Engineer: The target is the transcription regulator of a multidrug-efflux transporter from Lactiplantibacillus plantarum.

Target sequence: MTTDFSIGQLAQLFDIPVATLRYYDEIGLLTPARVNPHSHYRYYGTPQFERLSTIKYLRALGLPLATIADFLRPVNCPS

Starting antibody Fv, numbered sequentially along each chain: VH: QVQLQQWGAGLLKPSETLSLTCGVYGESDGEPEWSWVRQPPGKRLEWIGEISDTGYTYYHPSLKSRVTISLDMSKNQFSLNLTSVTAADTAVYFCARLPDYRKPGDYPWGQGTLVTVSS VL: DIQMTQSPSFVSASVGDRVTITCRASQGDLGVIAWYQQKPGKAPKLVIYATSKLQSGVPSRFSGSGSGTEFTLTISSLQPEDFATYYCQHSIDYVSFGQGTKLEIK

This is the structural model for those sequences.
Amino acid sequence: MTTDFSIGQLAQLFDIPVATLRYYDEIGLLTPARVNPHSHYRYYGTPQFERLSTIKYLRALGLPLATIADFLRPVNCPS
Amino acid sequence: QVQLQQWGAGLLKPSETLSLTCGVYGESDGEPEWSWVRQPPGKRLEWIGEISDTGYTYYHPSLKSRVTISLDMSKNQFSLNLTSVTAADTAVYFCARLPDYRKPGDYPWGQGTLVTVSS
Amino acid sequence: DIQMTQSPSFVSASVGDRVTITCRASQGDLGVIAWYQQKPGKAPKLVIYATSKLQSGVPSRFSGSGSGTEFTLTISSLQPEDFATYYCQHSIDYVSFGQGTKLEIK
Repeated sequence: MTTDFSIGQLAQLFDIPVATLRYYDEIGLLTPARVNPHSHYRYYGTPQFERLSTIKYLRALGLPLATIADFLRPVNCPS
Repeated sequence: QVQLQQWGAGLLKPSETLSLTCGVYGESDGEPEWSWVRQPPGKRLEWIGEISDTGYTYYHPSLKSRVTISLDMSKNQFSLNLTSVTAADTAVYFCARLPDYRKPGDYPWGQGTLVTVSS
Repeated sequence: DIQMTQSPSFVSASVGDRVTITCRASQGDLGVIAWYQQKPGKAPKLVIYATSKLQSGVPSRFSGSGSGTEFTLTISSLQPEDFATYYCQHSIDYVSFGQGTKLEIK
């Protein structure tokens, strides 16, 4: 709980638009660790930071999101 | 239901600073995040940037050096400053809430402000 | 940068026609998009979000579909009030809009 990060805090930490993080959630590339069922606020945990850093790094190299999603897709370990 | 209304001066000379304010009225659900979008006459919509509930801003790379978006939570307002304007900055400017994909909701736009940069 | 290219740029159609507008991404992705309708002198109005979900208050003759690099907006039976310019939007790296498709009614 005390390590939860709102989508705005995550955006600030990684220098990524909130709109882009919402998009990653919708396509399943990076989904929040918790969503408040009443407010629909997204919260992320520190275990997800490596995955997001990897996405950001691969996008900086120019890889398409579909390719990144395939690379990061584990058999039964979602984000 | 949320509504957006915007105001600010619409006629500028080159090198002046564009300054617009958007008021947020009513109650919205979900994470607060607000955008500015502009539309040059007869051209496509261009996203300028956004501001989050933490005050974090992200600006389109082509405008980042000249743009400041600010949030005043006590007044439920957010603003756009664009410095060193030229004729290329002539456009209708909108404040907007862009879609969040987790739920249906209100995604209003302001009424628009034509900003003309004259010689 | 991922660009969205709309086709056609211009459509002239009659009331009752079925109209399809396409938005194509410059590189493949997992792709969801939004569609907006804009009438002259007005702010854009959201029509479709998350590729295929109809925004509240939008008539059911509007539908959206697509995946990967190609997305479509379809109006199944064109009405006079559907005269407008239509834009697609994505947020892959930052928010970006297509160049628009102008729909005129004969």

Analyst: All structures and effects on binding here are computed, and none has been tested experimentally.

Engineer: What does H:Pro32Ile do in CDR-H1, where the proline rests against the target's Tyr41?

Analyst: It comes out ahead in the prediction and becomes the baseline. The isoleucine only grazes target Arg22, and two hydrogen bonds disappear elsewhere, so contacts don't explain the gain. Removing proline may let the loop settle differently.

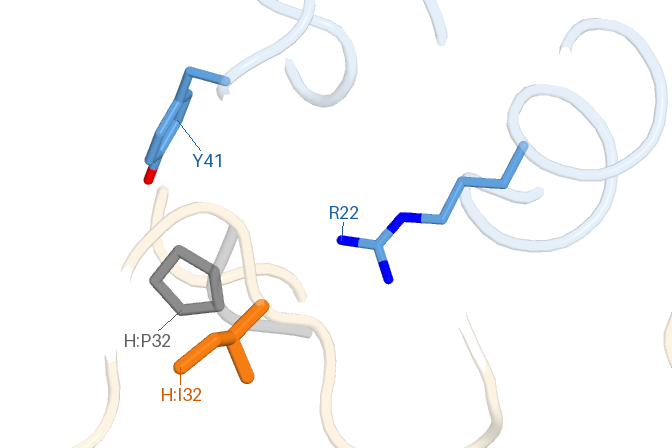
H:Pro32Ile near Arg22 and Tyr41, with the old side chain gray, the new one orange and target residues blue. Here and below, any dashes link polar atoms that lie close in one sampled model; some don't hold up in repeat predictions, and the text doesn't count them.

Engineer: How about H:Gly30Ser + H:Lys103Ser + L:Ile92Leu? The glycine brushes target Ser39 and Tyr41, the lysine lies against His40, and the isoleucine against Tyr23 and Leu65.

Analyst: This variant underperforms in silico. The leucine keeps both partners and adds a backbone hydrogen bond to Thr20, but the serines contribute little contact. H:Glu31 loses its salt bridges to target Arg22 and Arg42, a plausible cost that can't be assigned to one mutation.

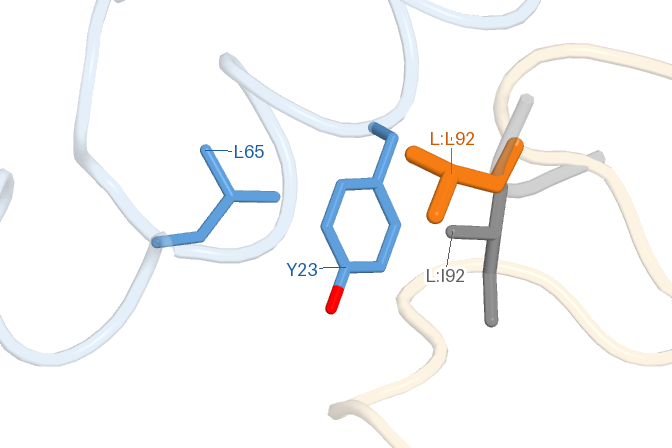
L:Ile92Leu beside Tyr23 and Leu65, with the old binder overlaid on the new pose.

Engineer: Next is H:Thr54Glu + H:Pro104Ser + L:Tyr94Asn. The threonine skims target Ser6 and Gly8, the proline has no steady contact, and the tyrosine skims Pro17 and Thr20.

Analyst: The combination is computed to be favorable, and all three carry forward. H:Glu54 hydrogen-bonds to Ser6 and meets Tyr41, while H:Tyr56 gains a hydrogen bond to target Gln9. The other two new residues make little or no contact. Better polar pairing may help, though no mutation is isolated.

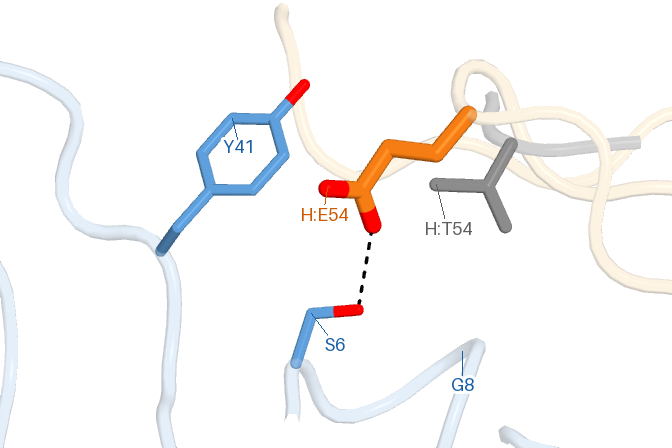
H:Thr54Glu with Ser6, Gly8 and Tyr41.

Engineer: In CDR-L1, the glycine at position 31 just reaches target Tyr23. What happens with L:Gly31Lys?

Analyst: It falls far behind in the prediction. The new residue contacts Ile27 and makes a backbone hydrogen bond to Tyr23, but L:Asp93 and L:Val95 lose packing against target Arg59 and Pro17. A long, charged side chain may shift the light chain's fit.

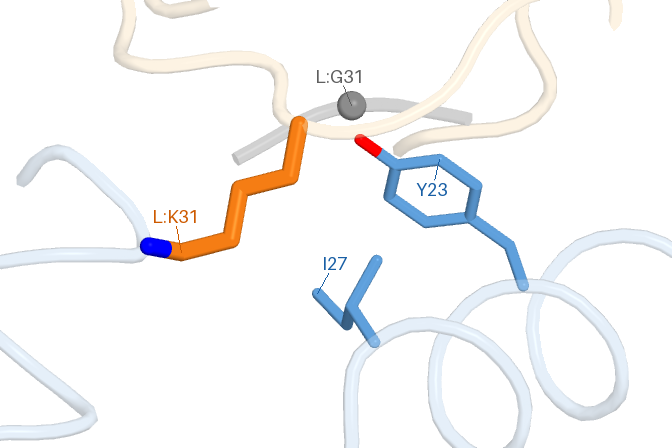
L:Gly31Lys near Tyr23 and Ile27, with the old binder overlaid on the new pose.

Engineer: And H:Arg102Lys, where the CDR-H3 arginine hardly reaches target Glu26?

Analyst: The prediction is essentially unchanged, so the baseline stays. Lysine forms a salt bridge with Glu26, but the cost of shedding water may offset it.

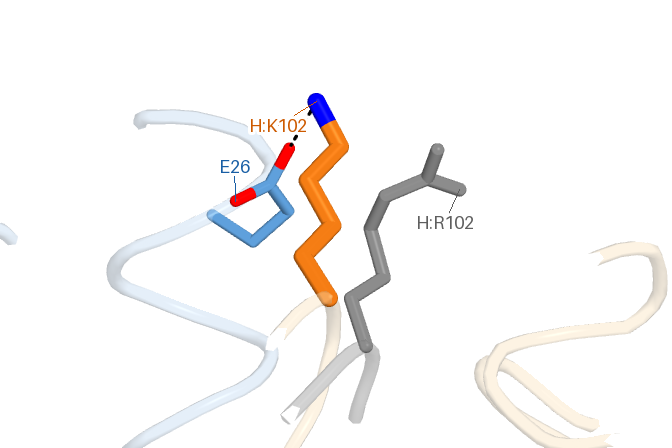
H:Arg102Lys beside Glu26.

Engineer: What about L:Asp93Gln? This CDR-L3 aspartate lies against target Arg59 in a salt bridge, and its backbone hydrogen-bonds to Thr20.

Analyst: That is computed to be strongly unfavorable. The backbone bond survives, but neutral glutamine loses Arg59, and several heavy-chain contacts go too. The charge pair probably anchors this side of the interface.

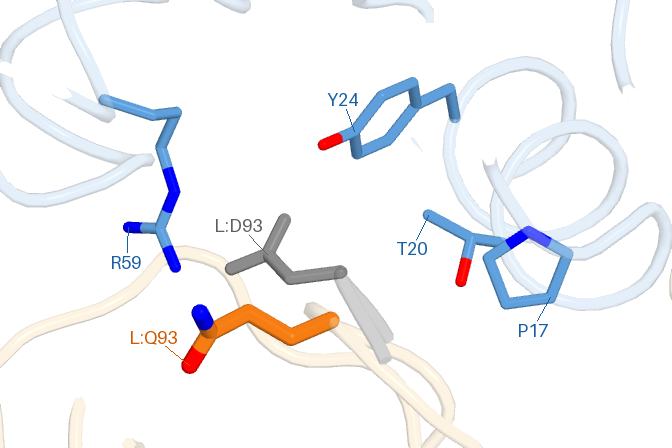
L:Asp93Gln among Pro17, Thr20, Tyr24 and Arg59.

Engineer: In CDR-H2, H:Tyr56 covers target Gly8, Gln9 and Gln12 and hydrogen-bonds to Gln9. How does H:Tyr56Val fare?

Analyst: It underperforms by a wide margin in silico. Valine still meets Gly8 and Gln12 but loses Gln9, and H:Asp53 loses its packing on target Tyr41. A short, nonpolar side chain seems unable to replace the ring and hydroxyl along this helix.

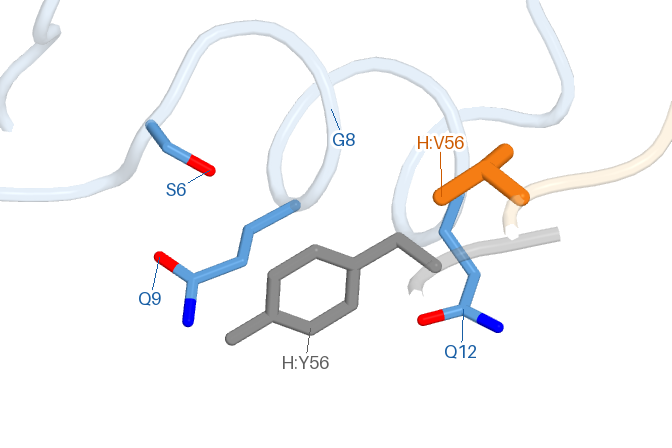
H:Tyr56Val with Ser6, Gly8, Gln9 and Gln12.

Engineer: What of L:Leu30Asp, where the leucine's backbone hydrogen-bonds to target Tyr23?

Analyst: It comes out level in the prediction and isn't kept. Aspartate makes the same bond, which suggests the side chain matters little here.

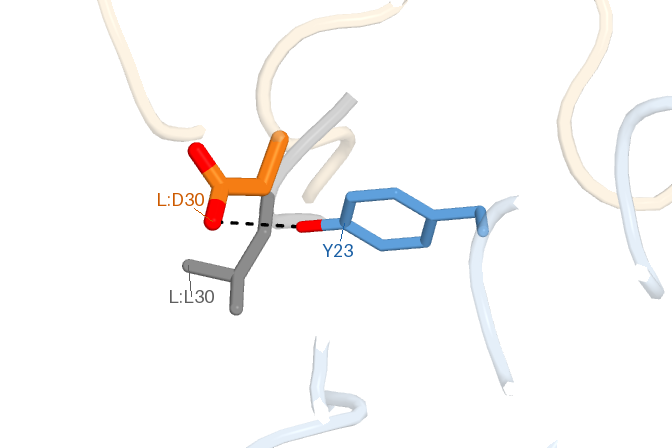
L:Leu30Asp beside Tyr23.

Engineer: What does H:Tyr56Leu do to the tyrosine's contacts with target Gly8, Gln9 and Gln12?

Analyst: The variant comes out far behind in the prediction. Leucine reaches all three but cannot hydrogen-bond to Gln9, and the H:Asp53 packing on Tyr41 again disappears. Together with valine, this suggests that nonpolar coverage is insufficient, and that the hydroxyl, the flat ring or both matter.

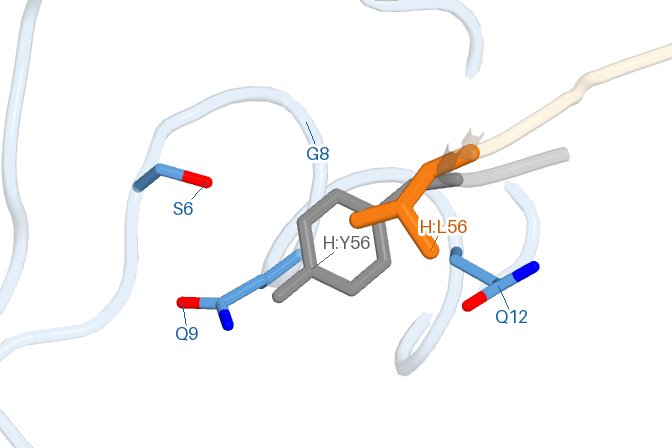
H:Tyr56Leu with Ser6, Gly8, Gln9 and Gln12.

Engineer: Nearby, H:Tyr58 lies across target Asp15, Ile16 and Pro17. What about H:Tyr58Ile?

Analyst: It outperforms the baseline in silico and replaces it. Isoleucine nestles against Ala11 and Pro17, and H:Asp100 gains contact with target Ala19, although H:Lys64 loses a salt bridge to Asp15. A compact hydrophobic side chain probably suits that small nonpolar patch.

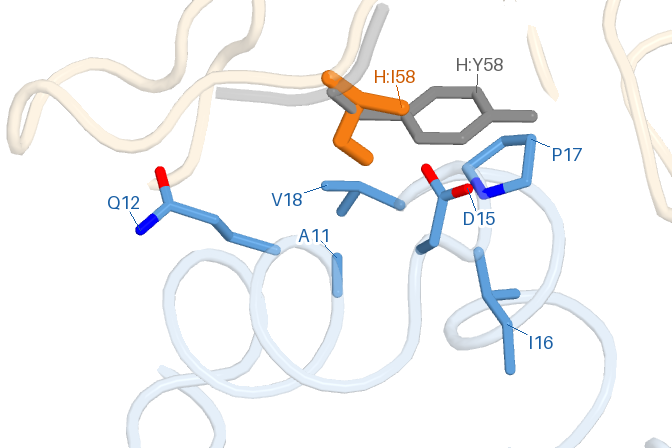
H:Tyr58Ile among Ala11, Gln12, Asp15, Ile16, Pro17 and Val18.

Engineer: How does H:Glu54Asp compare, given the glutamate's hydrogen bond to target Ser6?

Analyst: It is computed to be neutral, and glutamate stays. The shorter acid still bonds to Ser6, so either length appears to serve, even though H:Glu31 loses a backbone hydrogen bond to Tyr41.

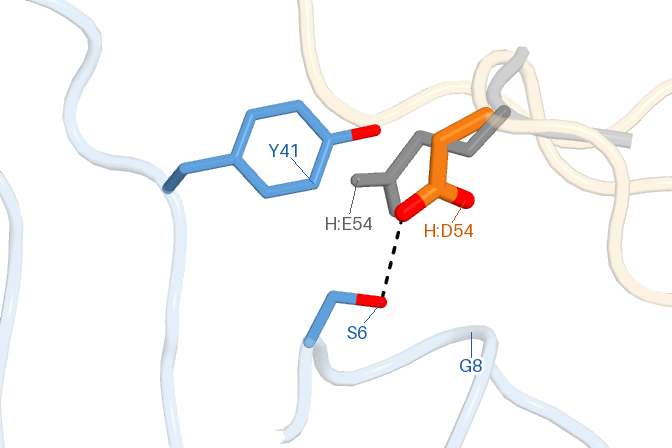
H:Glu54Asp with Ser6, Gly8 and Tyr41.

Engineer: Consider H:Glu31Gln. The glutamate contacts target Ile7, Tyr41 and Arg42, makes hydrogen bonds involving backbone atoms with Arg22, Tyr41 and Arg42, and forms salt bridges with both arginines.

Analyst: The mutation is computed to be unfavorable. Glutamine keeps the hydrogen bonds to Arg22 and Arg42 and still rests on Tyr41, but the rest goes, including both salt bridges. Since the shapes are similar, the missing charge is the likely cause.

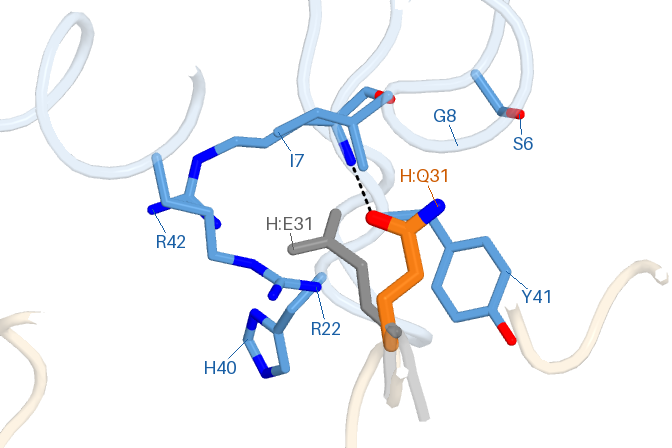
H:Glu31Gln among Ser6, Ile7, Gly8, Arg22, His40, Tyr41 and Arg42.

Engineer: And L:Asp29Glu? The aspartate touches target Pro64 and makes a backbone hydrogen bond to Arg59.

Analyst: The two tie in silico, so aspartate remains. Glutamate keeps both contacts, and its extra length apparently finds nothing new.

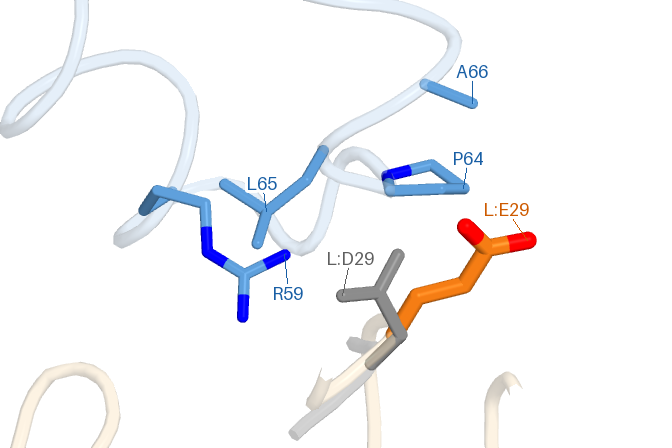
L:Asp29Glu near Arg59, Pro64, Leu65 and Ala66.

Engineer: What about H:Gly30Asp + H:Ile58Val + L:Asp29Thr? The glycine grazes target Tyr41, the isoleucine sits on Ala11 and Pro17, and the aspartate engages Arg59 and Pro64.

Analyst: Together they come out behind in the prediction. H:Asp30 meets Ser39 and Tyr41, and H:Val58 adds Ile16 to its partners, but L:Thr29 gives up Arg59 and Pro64 and merely brushes Tyr23. That loss may outweigh the gains, though the three effects can't be separated.

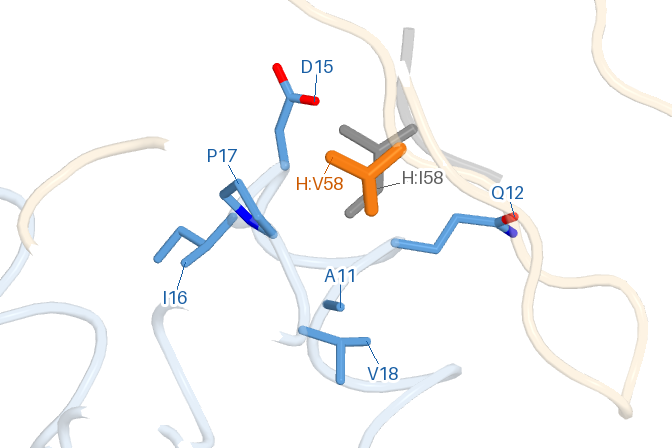
H:Ile58Val among Ala11, Gln12, Asp15, Ile16, Pro17 and Val18.

Engineer: In CDR-H3, H:Tyr101 leans on target Tyr23 and Glu26. What does H:Tyr101Asp do?

Analyst: It makes no clear difference in the prediction and isn't adopted. Aspartate keeps the Tyr23 contact while bringing a like charge near Glu26. The contacts don't explain why that is tolerated.

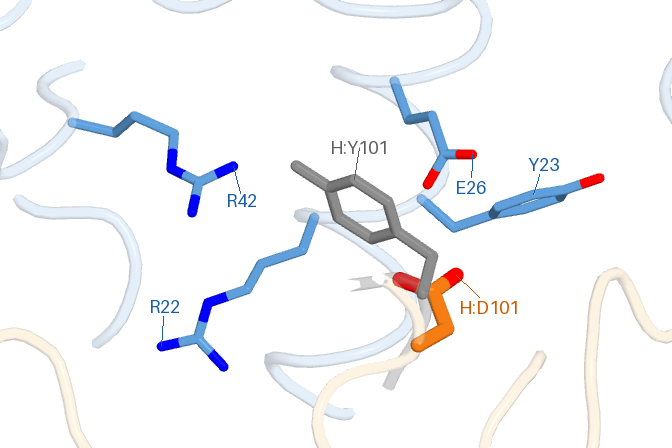
H:Tyr101Asp with Arg22, Tyr23, Glu26 and Arg42.

Engineer: Which design is best overall?

Analyst: The one carrying H:Pro32Ile + H:Thr54Glu + H:Tyr58Ile + H:Pro104Ser + L:Tyr94Asn. It far outperforms the start in silico, with a confidently modeled interface.

Its sequence: VH: QVQLQQWGAGLLKPSETLSLTCGVYGESDGEIEWSWVRQPPGKRLEWIGEISDEGYTIYHPSLKSRVTISLDMSKNQFSLNLTSVTAADTAVYFCARLPDYRKSGDYPWGQGTLVTVSS VL: DIQMTQSPSFVSASVGDRVTITCRASQGDLGVIAWYQQKPGKAPKLVIYATSKLQSGVPSRFSGSGSGTEFTLTISSLQPEDFATYYCQHSIDNVSFGQGTKLEIK

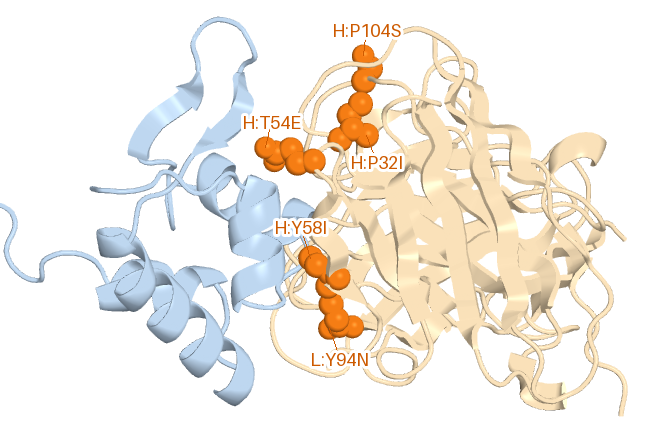
The whole final complex, with the target pale blue, the binder pale orange and side chains that differ from the start as orange spheres.

Engineer: What does this target want from a binder?

Analyst: The predictions favor acids facing its arginines: H:Glu31 at Arg22 and Arg42, and L:Asp93 at Arg59. H:Glu33 and H:Asp100 also pair with Arg22, though neither is varied. They favor tyrosine at H:56 against Gly8, Gln9 and Gln12, and a compact hydrophobic isoleucine at H:58 against Ala11 and Pro17. Isoleucine is preferred to proline at H:32, and either acid at H:54 reaches Ser6.

The swaps at L:30, H:101 and H:102 matter little, even when they add a salt bridge. The predictions argue against neutralizing H:Glu31 or L:Asp93, making H:Tyr56 aliphatic, or replacing L:Gly31 with a long, charged residue like lysine.